# Side-chain recognition between a minibinder and RlmH

The surface covered by the binder was a largely nonpolar patch of helices, bordered by loops with exposed backbone groups. It belonged to RlmH, the rRNA large subunit m3Psi methyltransferase of Peptostreptococcaceae, and its partner was a helical minibinder of 74 residues. All structures were predicted, and all binding outcomes were computed from them rather than measured.

Target sequence: MINIDLICVGALKSDIFKQAEKNILKKTDKNYNIKIIEIEDEKNQNINRSSEIEKIKEKEGAKILSKIKKGNYVITLEIDSRQSKNLSICNIINETGRENISIIIGGSVGLSKKVSEISNKKISISKMTFPHQLMRLVMLEQFIIC

Starting binder: MFFISKLVRIVLALKRTGNASEAIAGVKDLFEEYPGLTKEEKKELIRAFAVMLILNKVDPKMAESIAEELLAEL

A model of the two together, with the target as the first chain:
Amino acid sequence: MINIDLICVGALKSDIFKQAEKNILKKTDKNYNIKIIEIEDEKNQNINRSSEIEKIKEKEGAKILSKIKKGNYVITLEIDSRQSKNLSICNIINETGRENISIIIGGSVGLSKKVSEISNKKISISKMTFPHQLMRLVMLEQFIIC
Amino acid sequence: MFFISKLVRIVLALKRTGNASEAIAGVKDLFEEYPGLTKEEKKELIRAFAVMLILNKVDPKMAESIAEELLAEL
Repeated sequence: MINIDLICVGALKSDIFKQAEKNILKKTDKNYNIKIIEIEDEKNQNINRSSEIEKIKEKEGAKILSKIKKGNYVITLEIDSRQSKNLSICNIINETGRENISIIIGGSVGLSKKVSEISNKKISISKMTFPHQLMRLVMLEQFIIC
Repeated sequence: MFFISKLVRIVLALKRTGNASEAIAGVKDLFEEYPGLTKEEKKELIRAFAVMLILNKVDPKMAESIAEELLAEL
């Protein structure tokens, strides 16, 4: 049994996506115990200024850090100009030999430096292909196949 | 069958055939099945589709090209 804390910044905004999540969770491989930990995103900021973006990252990052269980292996999904070719989440998890995993999906502005620095494995996803709201569904779907 | 499972089927078909045009048509057909999807929801689904392609070892440049074409047609 592998315990997965899926830490997500932001909520699914439509009933269609919320229902899809419930259905995917019913179908995931029973070797994985998946808990979704939702963090409230920072909604009152202007995205036009880099200083405000950094403040949002830091506030969301502090909330993320508070939800990471001590001793968990930490995997972060990073927004980057480059795209990682190895995105097989089950293979990455199995290679760790660990039973307690935190997978971190940041908000629309990305992850703080502090969160990125504590990551044990970083998975880079390009800005063009990063589905900010739906990344949690993409990750959950992978656990059906595993 | 929910739309996420239908997207997975399109991903697997592209992986088998390499046929990007059929994959693009499949995603467009899926959007027609769910006419209540907003433009922003379709954008999110297109990006999710692109990441799903990459997760299934489709070349990232092909996945990005497919996403660009789908986004341009919204």

The binder's first helix lay against target Ile16, Phe17, Ile24, Leu137 and Glu141, while its third followed the target from Thr129 to Gln142. Each mutant of the binder was compared with the parent sequence, meaning the best design up to that point.

## Glycine in place of Arg47, serine in place of Val51

The prediction for this pair was sharply reduced binding. Binder Arg47 had lain along target Thr129, Phe130 and Pro131, and Val51 had nestled among target residues including Ile125, Met135 and Val138. The mutant could not be placed reliably, perhaps because both edits removed packing surface.

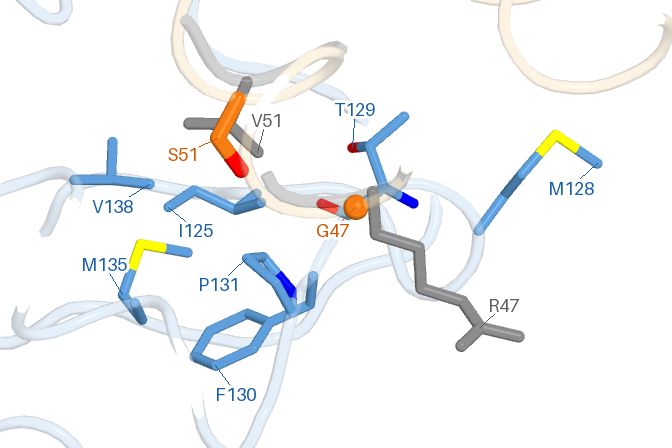
Gly47 and Ser51 overlaid on the parent pose near target Thr129, Pro131 and Met135, with old side chains gray, new ones orange and target residues blue. In every panel, a dashed line is a polar contact in that particular model; the text goes by what most predictions agree on, which may be fewer bonds.

## Methionine in place of Glu44, threonine in place of Leu55

Set against the parent sequence, this mutant's predicted affinity came out far behind. Binder Glu44 had hydrogen-bonded to the backbone of target His132, Gln133 and Leu134, where methionine offered only packing. Thr55 kept the leucine's partners, target Leu87 and Gln142, so the lost bonds seemed the likelier cause.

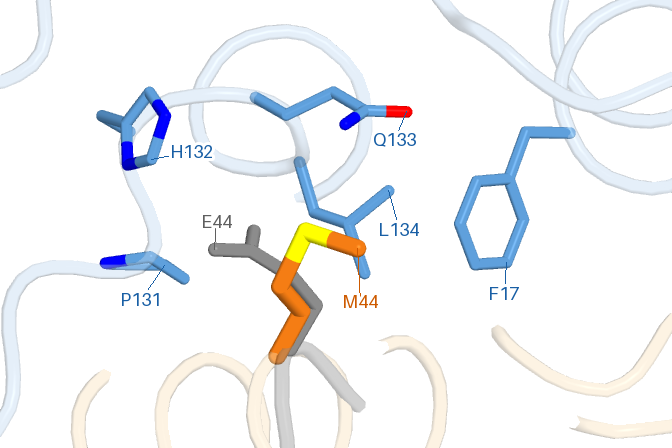
Methionine in place of Glu44, beside target His132, Gln133 and Leu134.

## Glutamine in place of Leu55, serine in place of Asn56

According to the prediction, this mutant bound far worse than the parent sequence. Binder Leu55 had rested against target Leu87 and Gln142, with Asn56 grazing the latter. The binder adopted another pose, in which Gln55 only brushed target Gln133, and Ser56 target Phe130 and Pro131. A nonpolar anchor may have been lost.

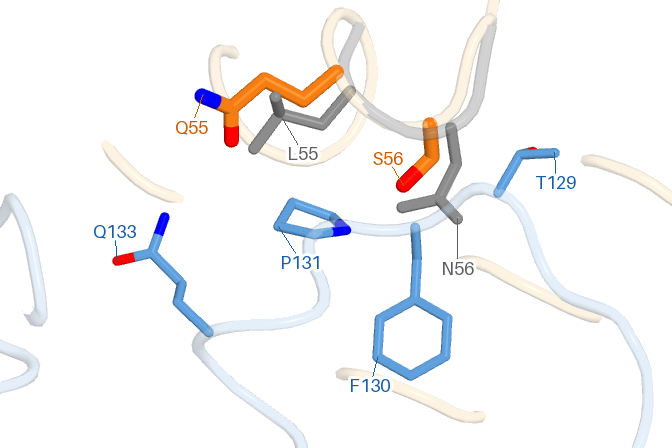
Gln55 and Ser56 near target Phe130, Pro131 and Gln133, with the parent overlaid on the new pose.

## Valine in place of Ile4

This edit amounted to a large downgrade in predicted binding. Isoleucine had reached target Ile24, Leu137 and Glu141, whereas valine met Val138 and Glu141. Binder Glu44 also lost its hydrogen bond to the backbone of target Gln133. Being one carbon shorter, valine apparently could not bridge the target's helices.

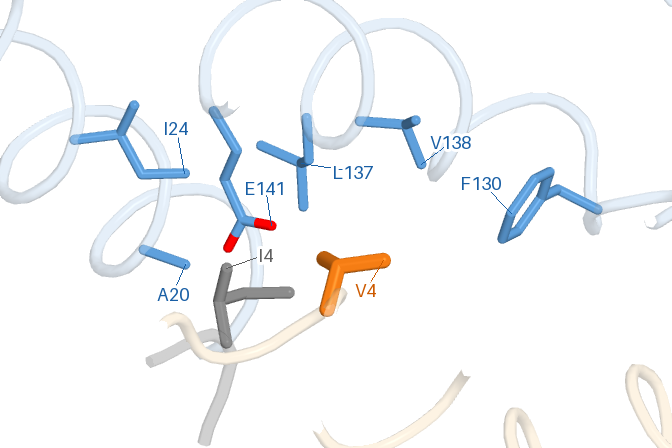
Valine in place of Ile4, among target Ile24, Leu137, Val138 and Glu141.

## Leucine in place of Ala48, tyrosine in place of Glu64

Together these edits were predicted to reduce binding severely. Binder Ala48 had sat against target Pro131 and Leu134, and Glu64 against target Met128. No dependable arrangement emerged for the mutant. Leucine may have crowded a space suited to a methyl group, although the tyrosine could also have contributed.

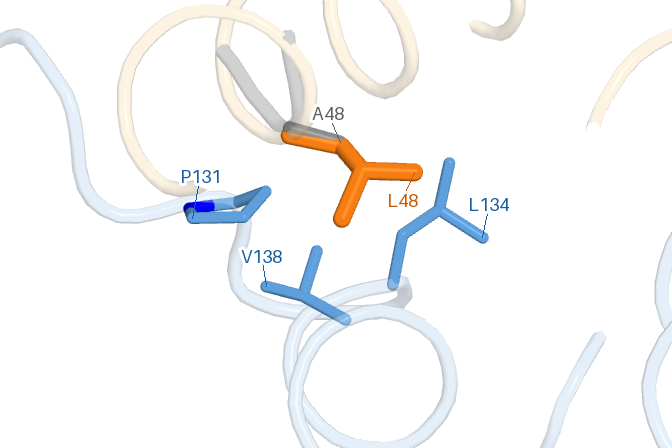
Leucine in place of Ala48, overlaid on the parent pose near target Pro131, Leu134 and Val138.

## Alanine in place of Ser5

In computed affinity, the Ala5 mutant fell behind the parent sequence. Serine had made glancing contact with target Lys27, and alanine had no lasting partner. A hydroxyl may have suited this polar edge, but so faint a contact explained little.

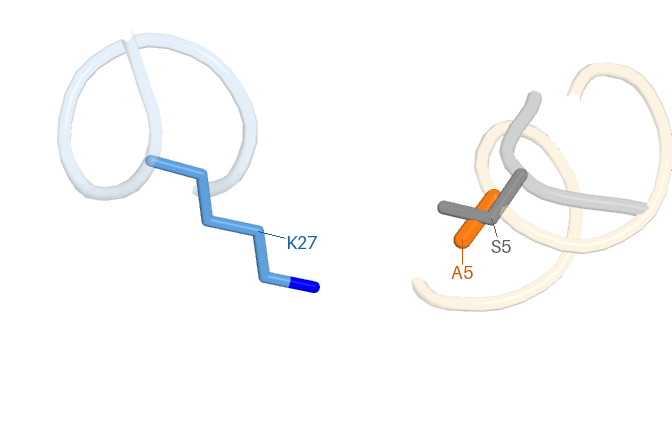
Alanine in place of Ser5, near target Lys27.

## Glutamate in place of Phe2, lysine in place of Leu45

As modelled, this mutant bound much more weakly than the parent sequence. Binder Phe2 had covered target Gln19, Ala20 and Asn23, and Leu45 had lain against target Phe17 and Leu134. The mutant's placement was uncertain. Burying lysine's charge between nonpolar groups was a plausible penalty, though it was not tested alone.

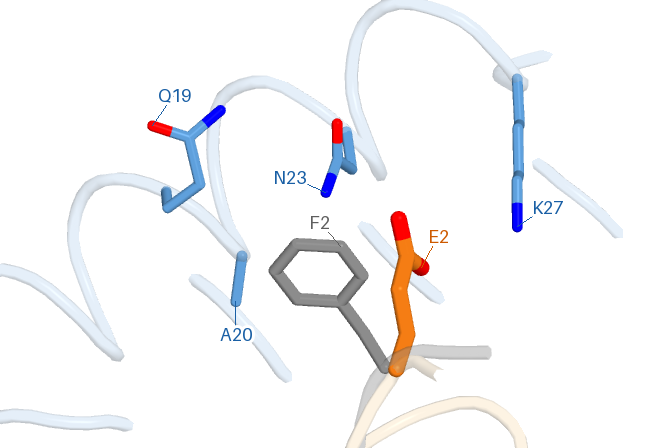
Glutamate in place of Phe2, overlaid on the parent pose near target Gln19, Ala20 and Asn23.

## Isoleucine in place of Arg47, tryptophan in place of Val51

This pair represented a steep downgrade in modelled binding. Of the arginine's partners, Ile47 retained only target Pro131. Trp51 spread along the target loop and hydrogen-bonded to its backbone at Thr129, but left target Met135 and Val138. Binder Glu44 lost its bonds to the backbone of target Gln133 and Leu134, suggesting that the new contacts displaced more valuable ones.

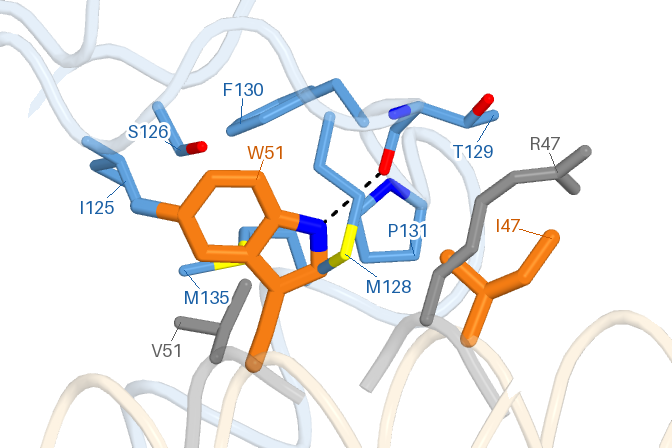
Ile47 and Trp51 beside target Ile125, Thr129, Pro131 and Met135.

## Glycine in place of Arg47, arginine in place of Glu68

The prediction here was essentially unchanged binding. Gly47 only skimmed target Thr129 and Pro131, where arginine had packed, and Arg68 met target Met128 as glutamate had. This tolerance pointed to Ser51 as the main liability in the first mutant, unless Arg68 was compensating for the glycine.

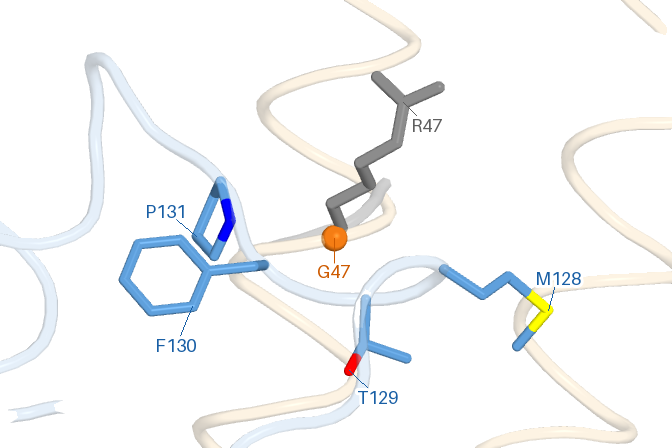
Glycine in place of Arg47, beside the target loop from Met128 to Pro131.

## Glutamine in place of Val51, valine in place of Ile54

This mutant's expected affinity trailed far behind that of the parent sequence. In an altered pose, Gln51 kept only target Pro131 from the valine's pocket, and Val54 lacked the isoleucine's contact with target Gln83. As with serine, a polar group at binder position 51 probably matched the pocket poorly.

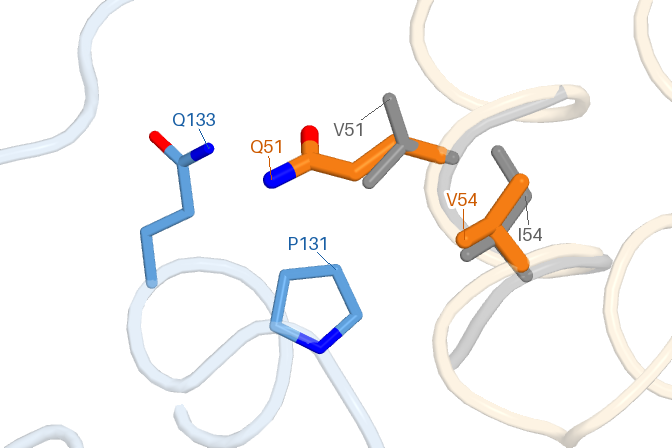
Gln51 and Val54 with target Pro131 and Gln133, the parent overlaid on the new pose.

## Aspartate in place of Phe2, lysine in place of Asn56

By prediction, this mutant bound far better, and it became the parent sequence. Asp2 kept target Ala20 but released Gln19 and Asn23, while Lys56 lost the asparagine's faint contact with target Gln142. Elsewhere, binder Phe3 gained target Ala20 and Leu137, and binder Tyr34 reached target Ile16. The benefit may have come from this resettling, and neither edit could be credited alone.

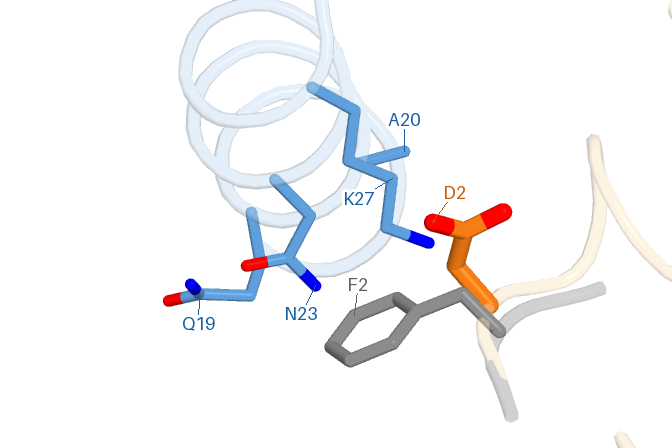
Aspartate in place of Phe2, near target Gln19, Ala20, Asn23 and Lys27.

## Glycine in place of Lys57

This edit counted as an upgrade in predicted binding and was carried forward. Lysine had made no persistent target contact, and glycine merely grazed target Asn86. However, backbone hydrogen bonds now joined binder Ile54 to target Asn86 and binder Leu55 to target Leu87, at the cost of some packing. Glycine's conformational freedom probably let the end of the helix meet this loop.

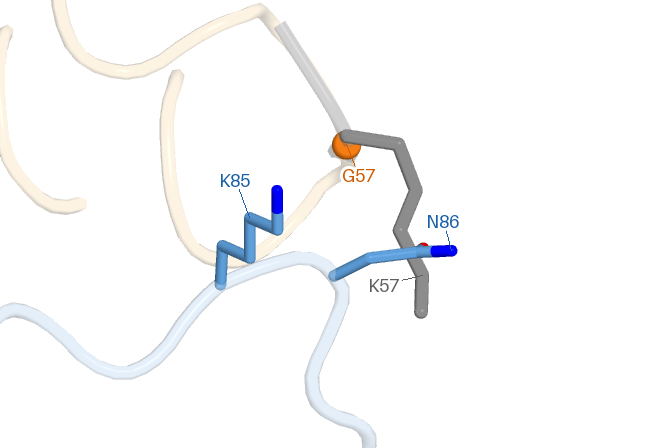
Glycine in place of Lys57, near target Lys85 and Asn86.

## Valine in place of Arg47

Valine here was predicted to reduce binding greatly. It kept target Pro131 but lost Thr129 and Phe130, and binder Ile54 parted from target Gln83 and Lys85. Since glycine had been tolerated in an earlier background, losing arginine seemed an incomplete explanation. Branching close to the backbone, shared by valine and isoleucine, may have disturbed the fit.

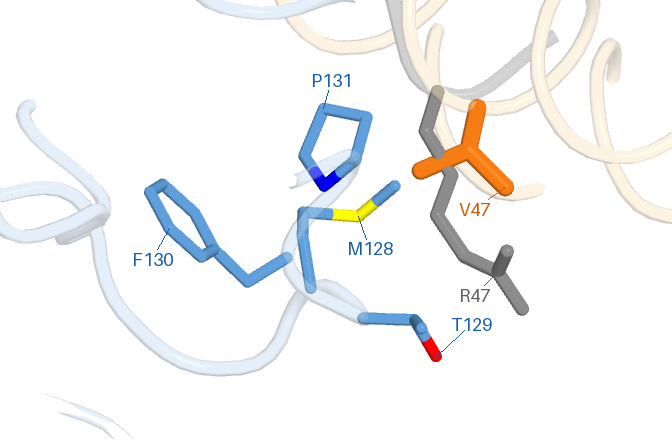
Valine in place of Arg47, beside target Thr129, Phe130 and Pro131.

## Valine in place of Phe3, alanine in place of Leu53

This mutant's computed affinity came out ahead, and both edits joined the parent sequence. Phe3 had touched target Phe17, Ala20 and Leu137, whereas Val3 settled on target Ile16 and Phe17, and binder Ile4 gained target Ala20. Binder position 53 had no stable target contact before or after. Valine may have fitted more neatly, but an indirect effect of alanine remained possible.

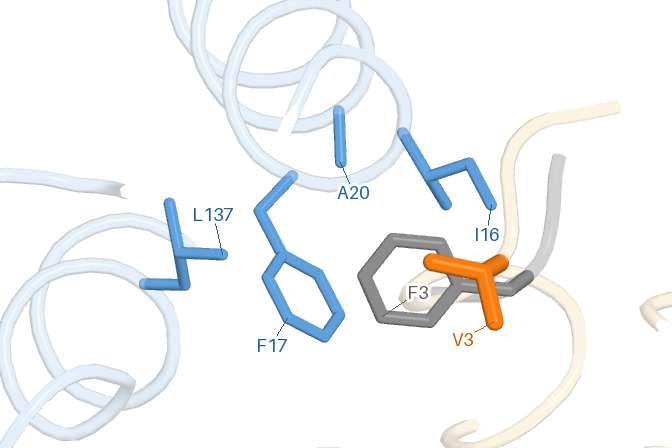
Valine in place of Phe3, among target Ile16, Phe17, Ala20 and Leu137.

## Phenylalanine in place of Tyr34, glutamine in place of Glu44

In the prediction, this mutant bound about as well as the parent sequence, which was retained. Either ring at binder position 34 leaned on target Ile16, and Gln44 preserved the bonds to the backbone of target His132, Gln133 and Leu134. Hydrogen bonding thus appeared more important there than charge.

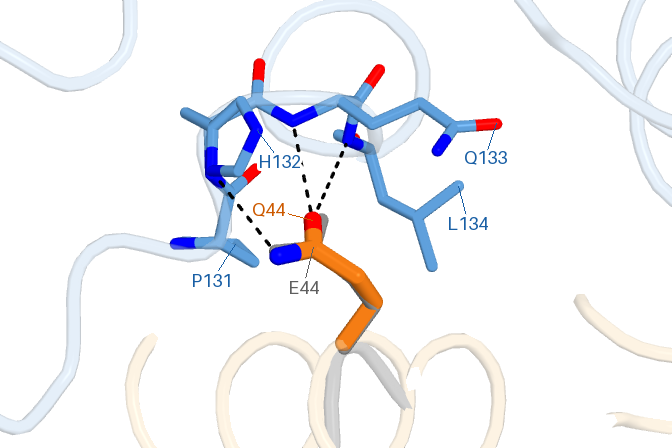
Glutamine in place of Glu44, beside target His132, Gln133 and Leu134.

## Asparagine in place of Asp2

This edit was roughly neutral for predicted binding and was not kept. Both side chains lay against target Ala20 and Asn23, suggesting that a small polar residue served with or without a charge.

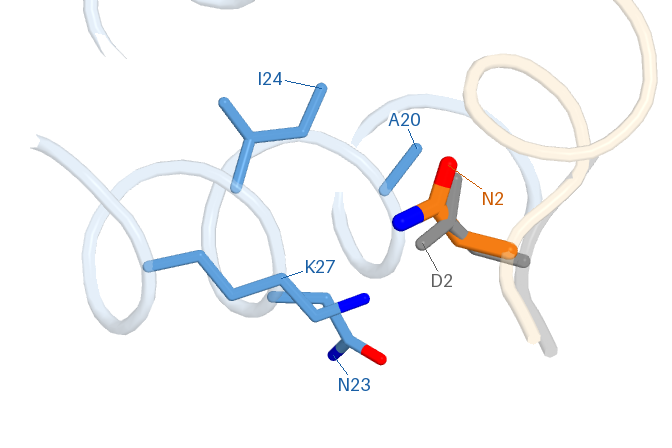
Asparagine in place of Asp2, near target Ala20 and Asn23.

## The resulting design and its interface

The best design carried Asp2, Val3, Ala53, Lys56 and Gly57, and its predicted binding was far better than that of the start. In its confidently modelled interface, binder Lys56 formed a salt bridge with target Glu141, a contact not seen when that edit first appeared.

Final binder: MDVISKLVRIVLALKRTGNASEAIAGVKDLFEEYPGLTKEEKKELIRAFAVMAILKGVDPKMAESIAEELLAEL

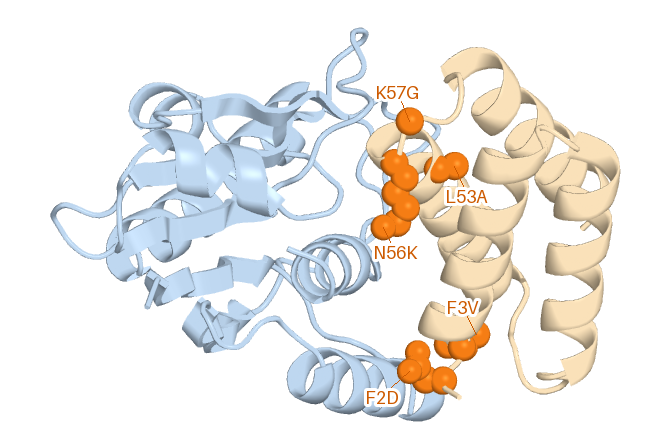
The final complex, with the target pale blue, the binder pale orange and side chains that differ from the start as orange spheres.

The predictions favored closely fitted nonpolar side chains at the centre of the interface: isoleucine at binder position 4 to reach target Ile24 and Leu137, leucine at 45 against target Phe17, alanine at 48 beside target Pro131, and valine at 51 toward target Met135 and Val138. They also favored bonds to the target's backbone, from glutamate or glutamine at binder position 44 and from the main chain of Ile54 and Leu55, aided by glycine at 57. At the binder's rim, the best combination had a small polar residue at 2, valine at 3 and serine at 5.

The clearest things to avoid were valine at binder positions 4 and 47. On the less certain evidence of paired edits, the predictions also disfavored a nonpolar residue at 44, charge at 45, bulk at 48, polar or oversized residues at 51, and polar residues at 55.